The target is secondary thiamine-phosphate synthase enzyme from Acidobacteriota.

Target sequence: MEHTTIRLETSCPTEFIDLTDRLASLVAMSGVRTGLLNVQSLHTTLGIIVNEHEPLLLADFATLLEKTAPRQASYRHDDTAVRTVNLTAGERVNGHAHCQALLLAPSACLNVVDGRLRLGQWQRVFVVELDGPRRREISVAIFGERAR

Starting nanobody, numbered sequentially: QVQLQESGGGLVAAGGSLRLSCAASGNIDSNYELGWYRQAPGKERELVASISYRRLETYADSVKGRFTISRDNAKNTVYLAMASLKPEDTAVYYCAAIRLVPLEGGAKLYEGPDYWGQGTQVTVSS

Structure prediction before any mutation:
Amino acid sequence: MEHTTIRLETSCPTEFIDLTDRLASLVAMSGVRTGLLNVQSLHTTLGIIVNEHEPLLLADFATLLEKTAPRQASYRHDDTAVRTVNLTAGERVNGHAHCQALLLAPSACLNVVDGRLRLGQWQRVFVVELDGPRRREISVAIFGERAR
Amino acid sequence: QVQLQESGGGLVAAGGSLRLSCAASGNIDSNYELGWYRQAPGKERELVASISYRRLETYADSVKGRFTISRDNAKNTVYLAMASLKPEDTAVYYCAAIRLVPLEGGAKLYEGPDYWGQGTQVTVSS
């Protein structure tokens, strides 16, 4: 089993960050021939998706997230006069980001075949920042049989 | 190449304060996070605090609320204000420059510390 943490500094409130080439590199360095890669967000406002890397489509995703859980809507999570659980000093207003993250996966498990990530022609692996800019960590585990 | 020069270490009584400085020279740009690590005798070097060019801060749990990191981008200088010092804070403190690789769209991937200072001793007496 190989384990690595990917660390990022994100740059925008909503941001789609393609990590596919980095994950492929980690598989290559692992020496695993047949197995699995799991990529897992360590954050409740950072999601993981597998979809097409096409810039207009990414703009459509941002529009859908905003339409579904608007930044300007009222969220009970943001009411610090009422909420006492997990309250921290200086926290951002981010109820929208938690709600948007509910619609995304926290992780993706991908097959490793012939020493490579097994991805379809259009499949790219994104982390999706919903509350940026922030410091973010992503856990990657690779399991499987090595060449021998 | 990058050179890092720490200053401000010394001996201080428990409960006291110190301010560490680290001046970076050479090719430091917006793709470097600056930070402080420490190493006590017989222990591994551990992150204390770091700050990105955009001033995103990280602190070890053991120093939260007591230490404050700041950065002057014009001077390529990082500071660590240490308050309420405890004997367990005794260590050699190292400045580090942590490489970031820009990704498409502005996000940056951490690659790890590229450069280290020589260290400055902090000793907290009980």

Every structure and every change in binding here comes from computation, not from measurement.

Problem: Are the binder mutations S30E and L109I likely to strengthen binding?

Solution: No, they are probably neutral, and the starting design remains the current lead. Position 30, in CDR1, makes no steady target contact as serine or glutamate. In CDR3, Leu109 rests against target Leu8. Isoleucine keeps that contact and also reaches target Arg22, with no evident benefit.

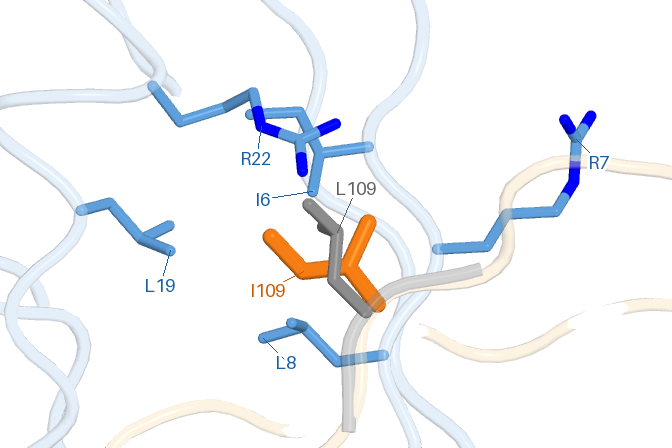
L109I near target Ile6, Leu8 and Arg22, with the old side chain gray, the new one orange and target residues blue. The close-ups each come from a single predicted structure, whose polar contacts are dashed; the text goes by what most predictions agree on, which may be fewer bonds.

Problem: Does a mutant with S52T, A107G and G112S outperform the current lead?

Solution: No, it is predicted to underperform badly, with no reliable bound structure. In the lead, CDR2's Ser52 hydrogen-bonds to target Glu9. CDR3's Ala107 lies against target Ile17 and bonds through its backbone to target Glu15, while Gly112 has no steady contact. Threonine may crowd the Glu9 bond, or glycine may loosen the loop by removing alanine's methyl group.

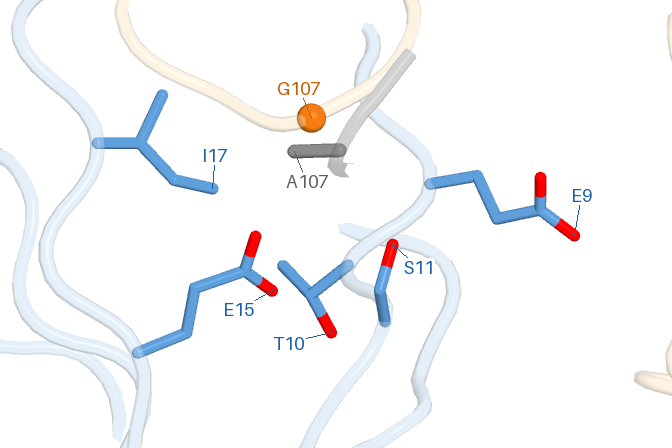
A107G beside target Glu15 and Ile17.

Problem: Do S52Q and G105R cost us anything in binding?

Solution: Yes, the predicted loss is large. Arg105 keeps glycine's backbone hydrogen bond to target Ser11, but Gln52 only grazes target Glu9, which serine bonded. Nearby, binder Arg54 loses its Glu9 salt bridge and Ser11 contact, and binder Leu56 comes off Glu9. The longer glutamine may be displacing CDR2, and a new contact between binder Leu109 and target Arg22 does not compensate.

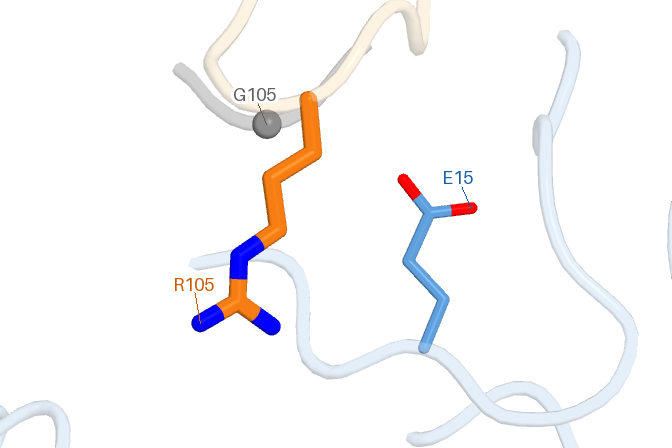
G105R with target Glu15.

Problem: R54K with Y110T: good idea or bad idea for binding?

Solution: Bad idea; predicted binding plunges, and no trustworthy complex emerges. The lead's Arg54 forms a salt bridge with target Glu9. Its Tyr110, in CDR3, pairs backbones with target Arg7, covers Arg7, Leu8, Glu9 and Arg135, and hydrogen-bonds to Arg135. Lysine keeps arginine's charge but not its forked shape, and threonine offers less surface than tyrosine. Either could matter.

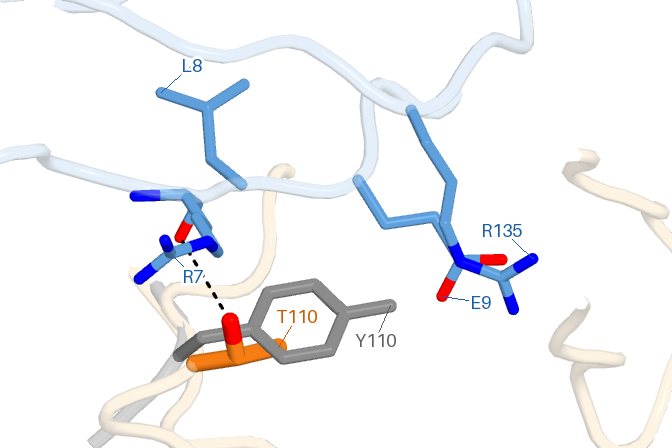
Y110T among target Arg7, Leu8, Glu9 and Arg135.

Problem: Does the R54F, A107T mutant retain, exceed or fall short of the current lead's binding?

Solution: It is predicted to fall far short, and its placement on the target is uncertain. Phenylalanine cannot reproduce binder Arg54's salt bridge to target Glu9. Branched threonine may also be too bulky where binder Ala107 meets target Ile17.

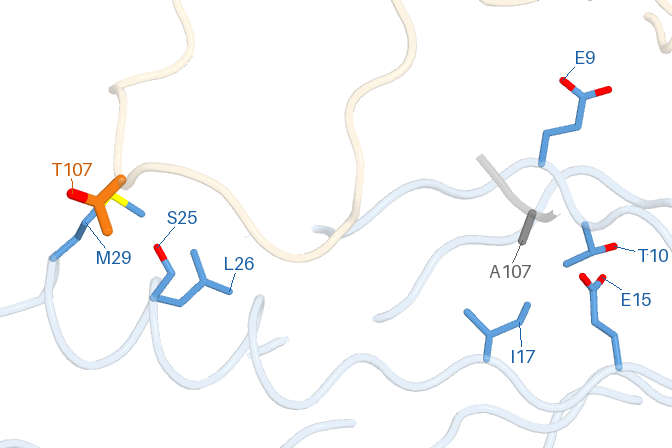
A107T overlaid on the earlier pose, near target Glu15 and Ile17.

Problem: After G106H and A107H, does the binder hold the target more or less avidly?

Solution: Far less avidly, the prediction suggests, with no dependable binding mode. Binder Gly106 skims target Ser11 and Glu15, and Ala107 sits against target Ile17. Two imidazole rings may simply not fit where CDR3 passes so close.

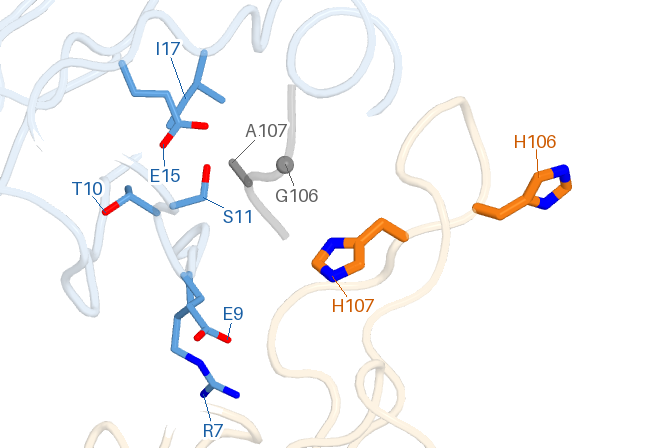
G106H and A107H overlaid on the earlier pose, near target Ser11, Glu15 and Ile17.

Problem: Are L100M, Y110I and D114E, all in CDR3, likely to strengthen binding?

Solution: Yes, likely, and this mutant becomes the current lead. Flexible Met100 settles against target Glu9, which leucine only brushed. Ile110 keeps the backbone pairing with target Arg7 and the packing on Arg7, Leu8 and Arg135, but gives up tyrosine's Glu9 contact and Arg135 hydrogen bond. Binder Thr58 also stops packing on Arg135, and position 114 has no steady contact either way. Methionine may be taking over from tyrosine at Glu9, though no mutation is tested alone.

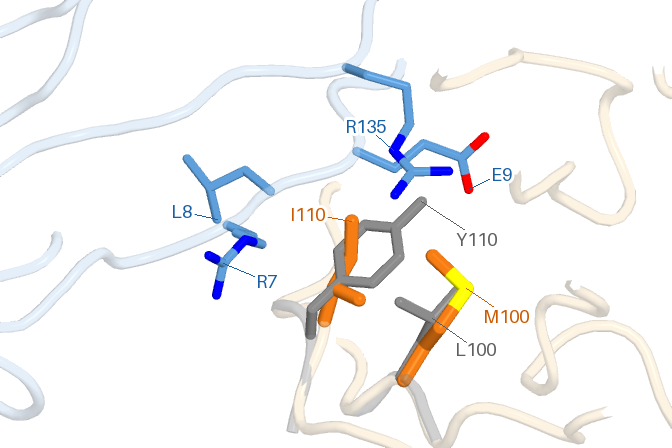
Y110I and L100M with target Arg7, Leu8, Glu9 and Arg135.

Problem: Does a mutant with S50Y, S52R and G105K outperform the current lead?

Solution: No, it is expected to do much worse, and no convincing complex forms. In the lead, Ser50 lightly touches target Arg135, Ser52 bonds to target Glu9, and Gly105's backbone bonds to target Ser11. All three replacements are much larger, so crowding may outweigh any attraction between Arg52 and the acidic Glu9.

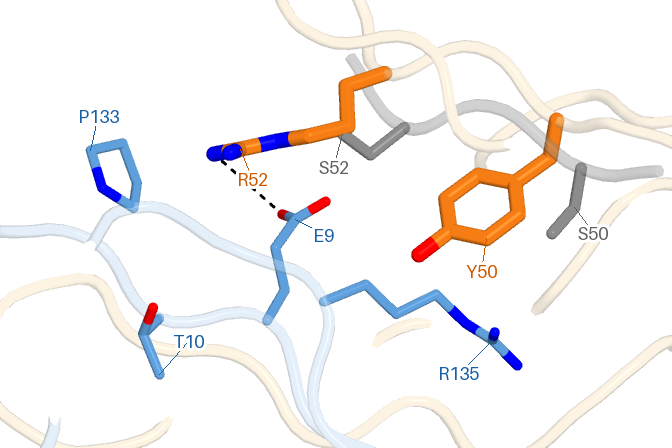
S52R and S50Y near target Glu9, Pro133 and Arg135.

Problem: Do R54Y and E104P cost us anything in binding?

Solution: Yes, predicted binding is weaker. In this lead, Arg54 only brushes target Glu9 and Ser11, and CDR3's Glu104 just reaches target His53. Neither replacement makes a steady contact. Such light contacts explain little, though losing a positive charge near Glu9 or stiffening the loop with proline could contribute.

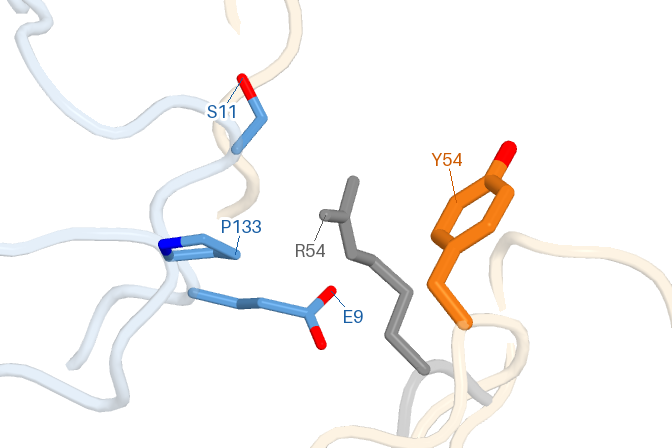
R54Y near target Glu9, Ser11 and Pro133.

Problem: S52T, M100W and E111K: good idea or bad idea for binding?

Solution: Bad idea; computed affinity drops steeply, leaving no credible pose. Binder Ser52 and Met100 both meet target Glu9, where added bulk may be hard to accommodate. Binder Glu111 lies just within reach of target Arg22, so lysine could turn attraction into repulsion.

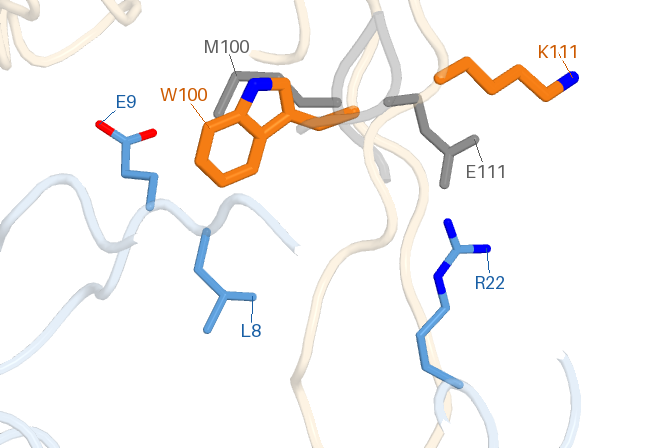
E111K and M100W overlaid on the earlier pose, with target Leu8, Glu9 and Arg22.

Problem: Does the L103W, L109Y mutant retain, exceed or fall short of the current lead's binding?

Solution: It falls well short in the prediction, with no clear bound position. The lead's Leu103 skims target Leu8, Ile17 and Leu19, while Leu109 rests on target Leu8 and Arg22. This patch is largely hydrophobic, but it may lack room for two aromatic side chains.

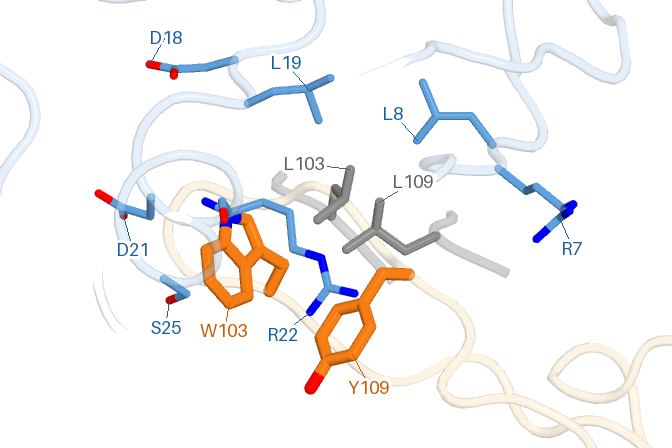
L109Y and L103W overlaid on the earlier pose, near target Leu8, Leu19 and Arg22.

Problem: After R54K and E104D, does the binder hold the target more or less avidly?

Solution: Much less avidly, it seems, and the modelled complex is unreliable. Both mutations preserve charge. The original residues make only glancing contacts, Arg54 with target Glu9 and Ser11, and Glu104 with target His53, so the contacts do not explain a loss this large.

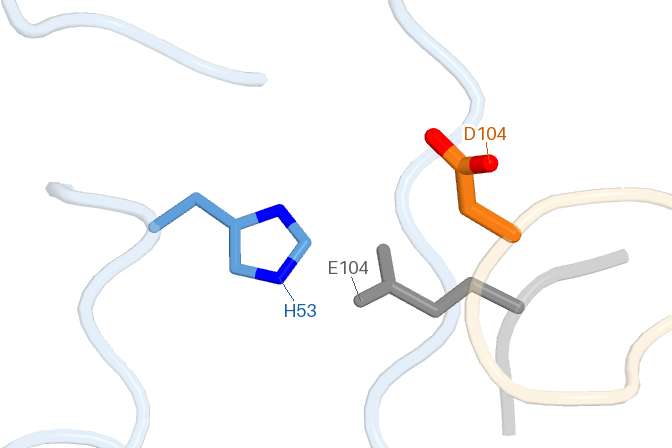
E104D overlaid on the earlier pose, beside target His53.

Problem: Are T58D and I110S likely to strengthen binding?

Solution: No, they are probably neutral, and neither is kept. In CDR2, Asp58 trades threonine's hydrogen bond to target Arg135 for packing there and a salt bridge to target Arg7, but approaches the like-charged target Glu137. Ser110 keeps its backbone pairing and packing with Arg7 while losing target Leu8 and Arg135, and binder Met100 comes off target Glu9. The gains and losses may cancel.

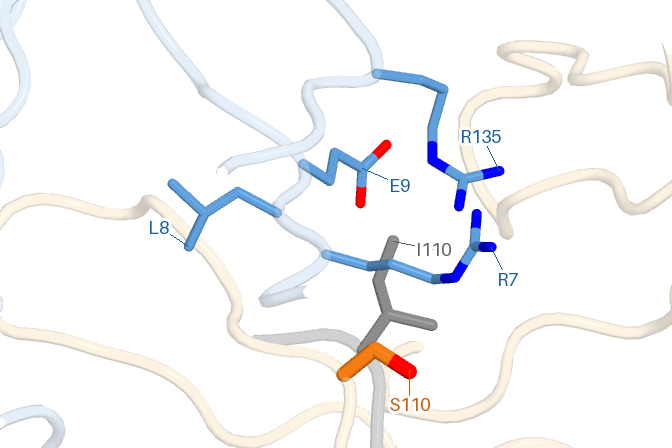
I110S among target Arg7, Leu8, Glu9 and Arg135.

Problem: Does the E57A, L109I mutant outperform the current lead?

Solution: Yes, it is predicted to outperform it and becomes the current lead. Ile109 keeps leucine's contacts with target Leu8 and Arg22 and adds Ile6, so its branched shape may suit this patch. CDR2's position 57 only grazes target Arg135 before and after. L109I gave no gain alongside S30E in the starting design, so E57A or the intervening mutations may matter too.

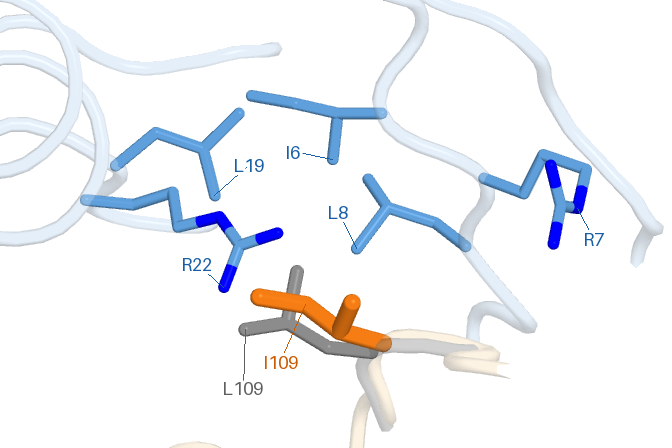
L109I with target Ile6, Leu8 and Arg22.

Problem: Do A57Y and I110D cost us anything in binding?

Solution: Yes, much of the predicted binding is lost, along with any reliable pose. The lead's Ile110 pairs backbones with target Arg7 and lies on Arg7, Leu8 and Arg135. Aspartate might seem suited to those arginines, but it would put a charge beside hydrophobic Leu8 and near Glu9. Tyrosine could also intrude where binder Ala57 just brushes Arg135.

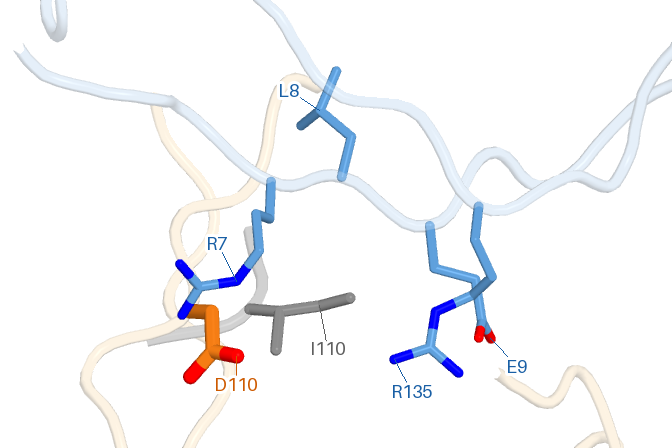
I110D overlaid on the earlier pose, among target Arg7, Leu8, Glu9 and Arg135.

Problem: Y32W with E33D, both in CDR1: good idea or bad idea for binding?

Solution: Good idea; predicted affinity rises, and both mutations join the current lead. Asp33 keeps glutamate's salt bridge to target Arg135, although it sits near the like-charged target Glu9. Binder Ser50 regains a hydrogen bond to Arg135, perhaps because the shorter acid positions that arginine better. Position 32 has no steady contact either way, but tryptophan could help indirectly.

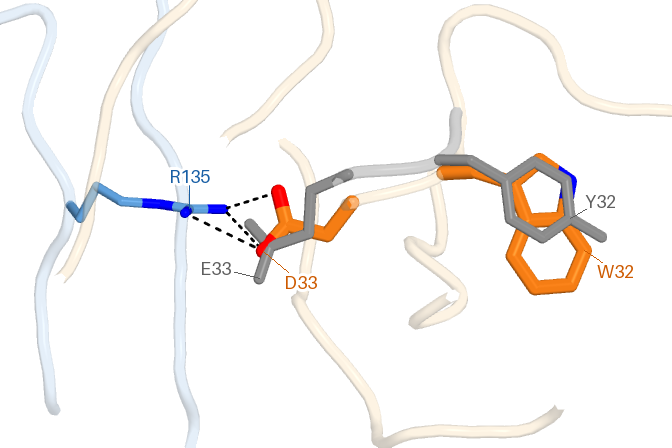
E33D and Y32W with target Arg135.

Problem: Does the S30E, R55K mutant retain, exceed or fall short of the current lead's binding?

Solution: It is predicted to retain it, and the lead stays unchanged. Neither binder position contacts the target steadily, before or after. Binder Asp33 is no longer close to target Glu9, while binder Leu56 loses a backbone hydrogen bond to target Arg135, with no apparent net effect.

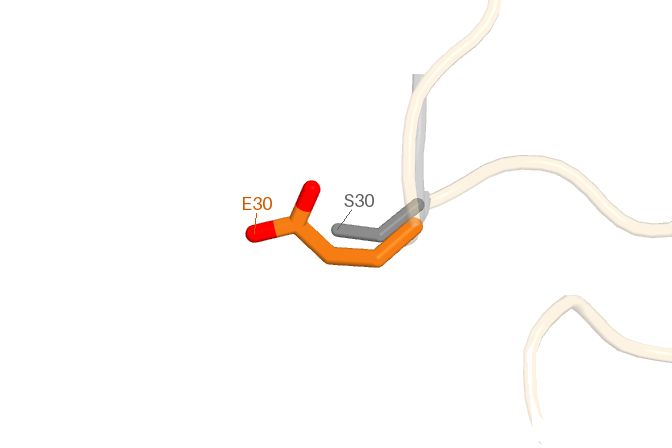
S30E, with no target residue close enough to draw.

The best design overall carries Y32W, E33D, E57A, L100M, L109I, Y110I and D114E. It is predicted to bind far better than the start, with a confidently modelled interface.

Final sequence: QVQLQESGGGLVAAGGSLRLSCAASGNIDSNWDLGWYRQAPGKERELVASISYRRLATYADSVKGRFTISRDNAKNTVYLAMASLKPEDTAVYYCAAIRMVPLEGGAKIIEGPEYWGQGTQVTVSS

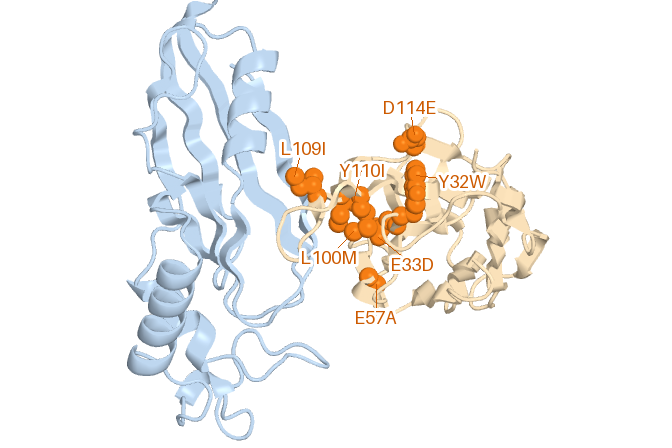
The final complex, with the target pale blue, the binder pale orange and mutated side chains as orange spheres.

So what does this target want? The predictions favor a CDR3 that runs along the target's strand, pairing the backbones of binder Lys108 and Ile110 with target Glu9 and Arg7. Medium-sized hydrophobic side chains suit this loop: Met100 on target Glu9, Ile109 on target Ile6 and Arg22, and Ile110 on target Arg7 and Leu8. Small Ala107 fits against target Ile17, and acidic Glu111 forms a salt bridge with target Arg22.

Around target Arg135, they favor an acid at binder position 33, small hydrogen-bonding residues at 50 and 58, and leucine at 56, which also covers target Glu9, Pro133 and Arg134. Binder Ser52 bonds to target Glu9, and Arg54 now bonds to the backbone of target Ser11.

Every mutant that replaces Ser52, Arg54 or Ala107 has weaker predicted binding. The predictions also disfavor bulky residues at binder positions 105 and 106, aromatics at 103 and 109, and aspartate at 110. Each of these mutations comes with others, so the warnings are firmest for the combinations tested.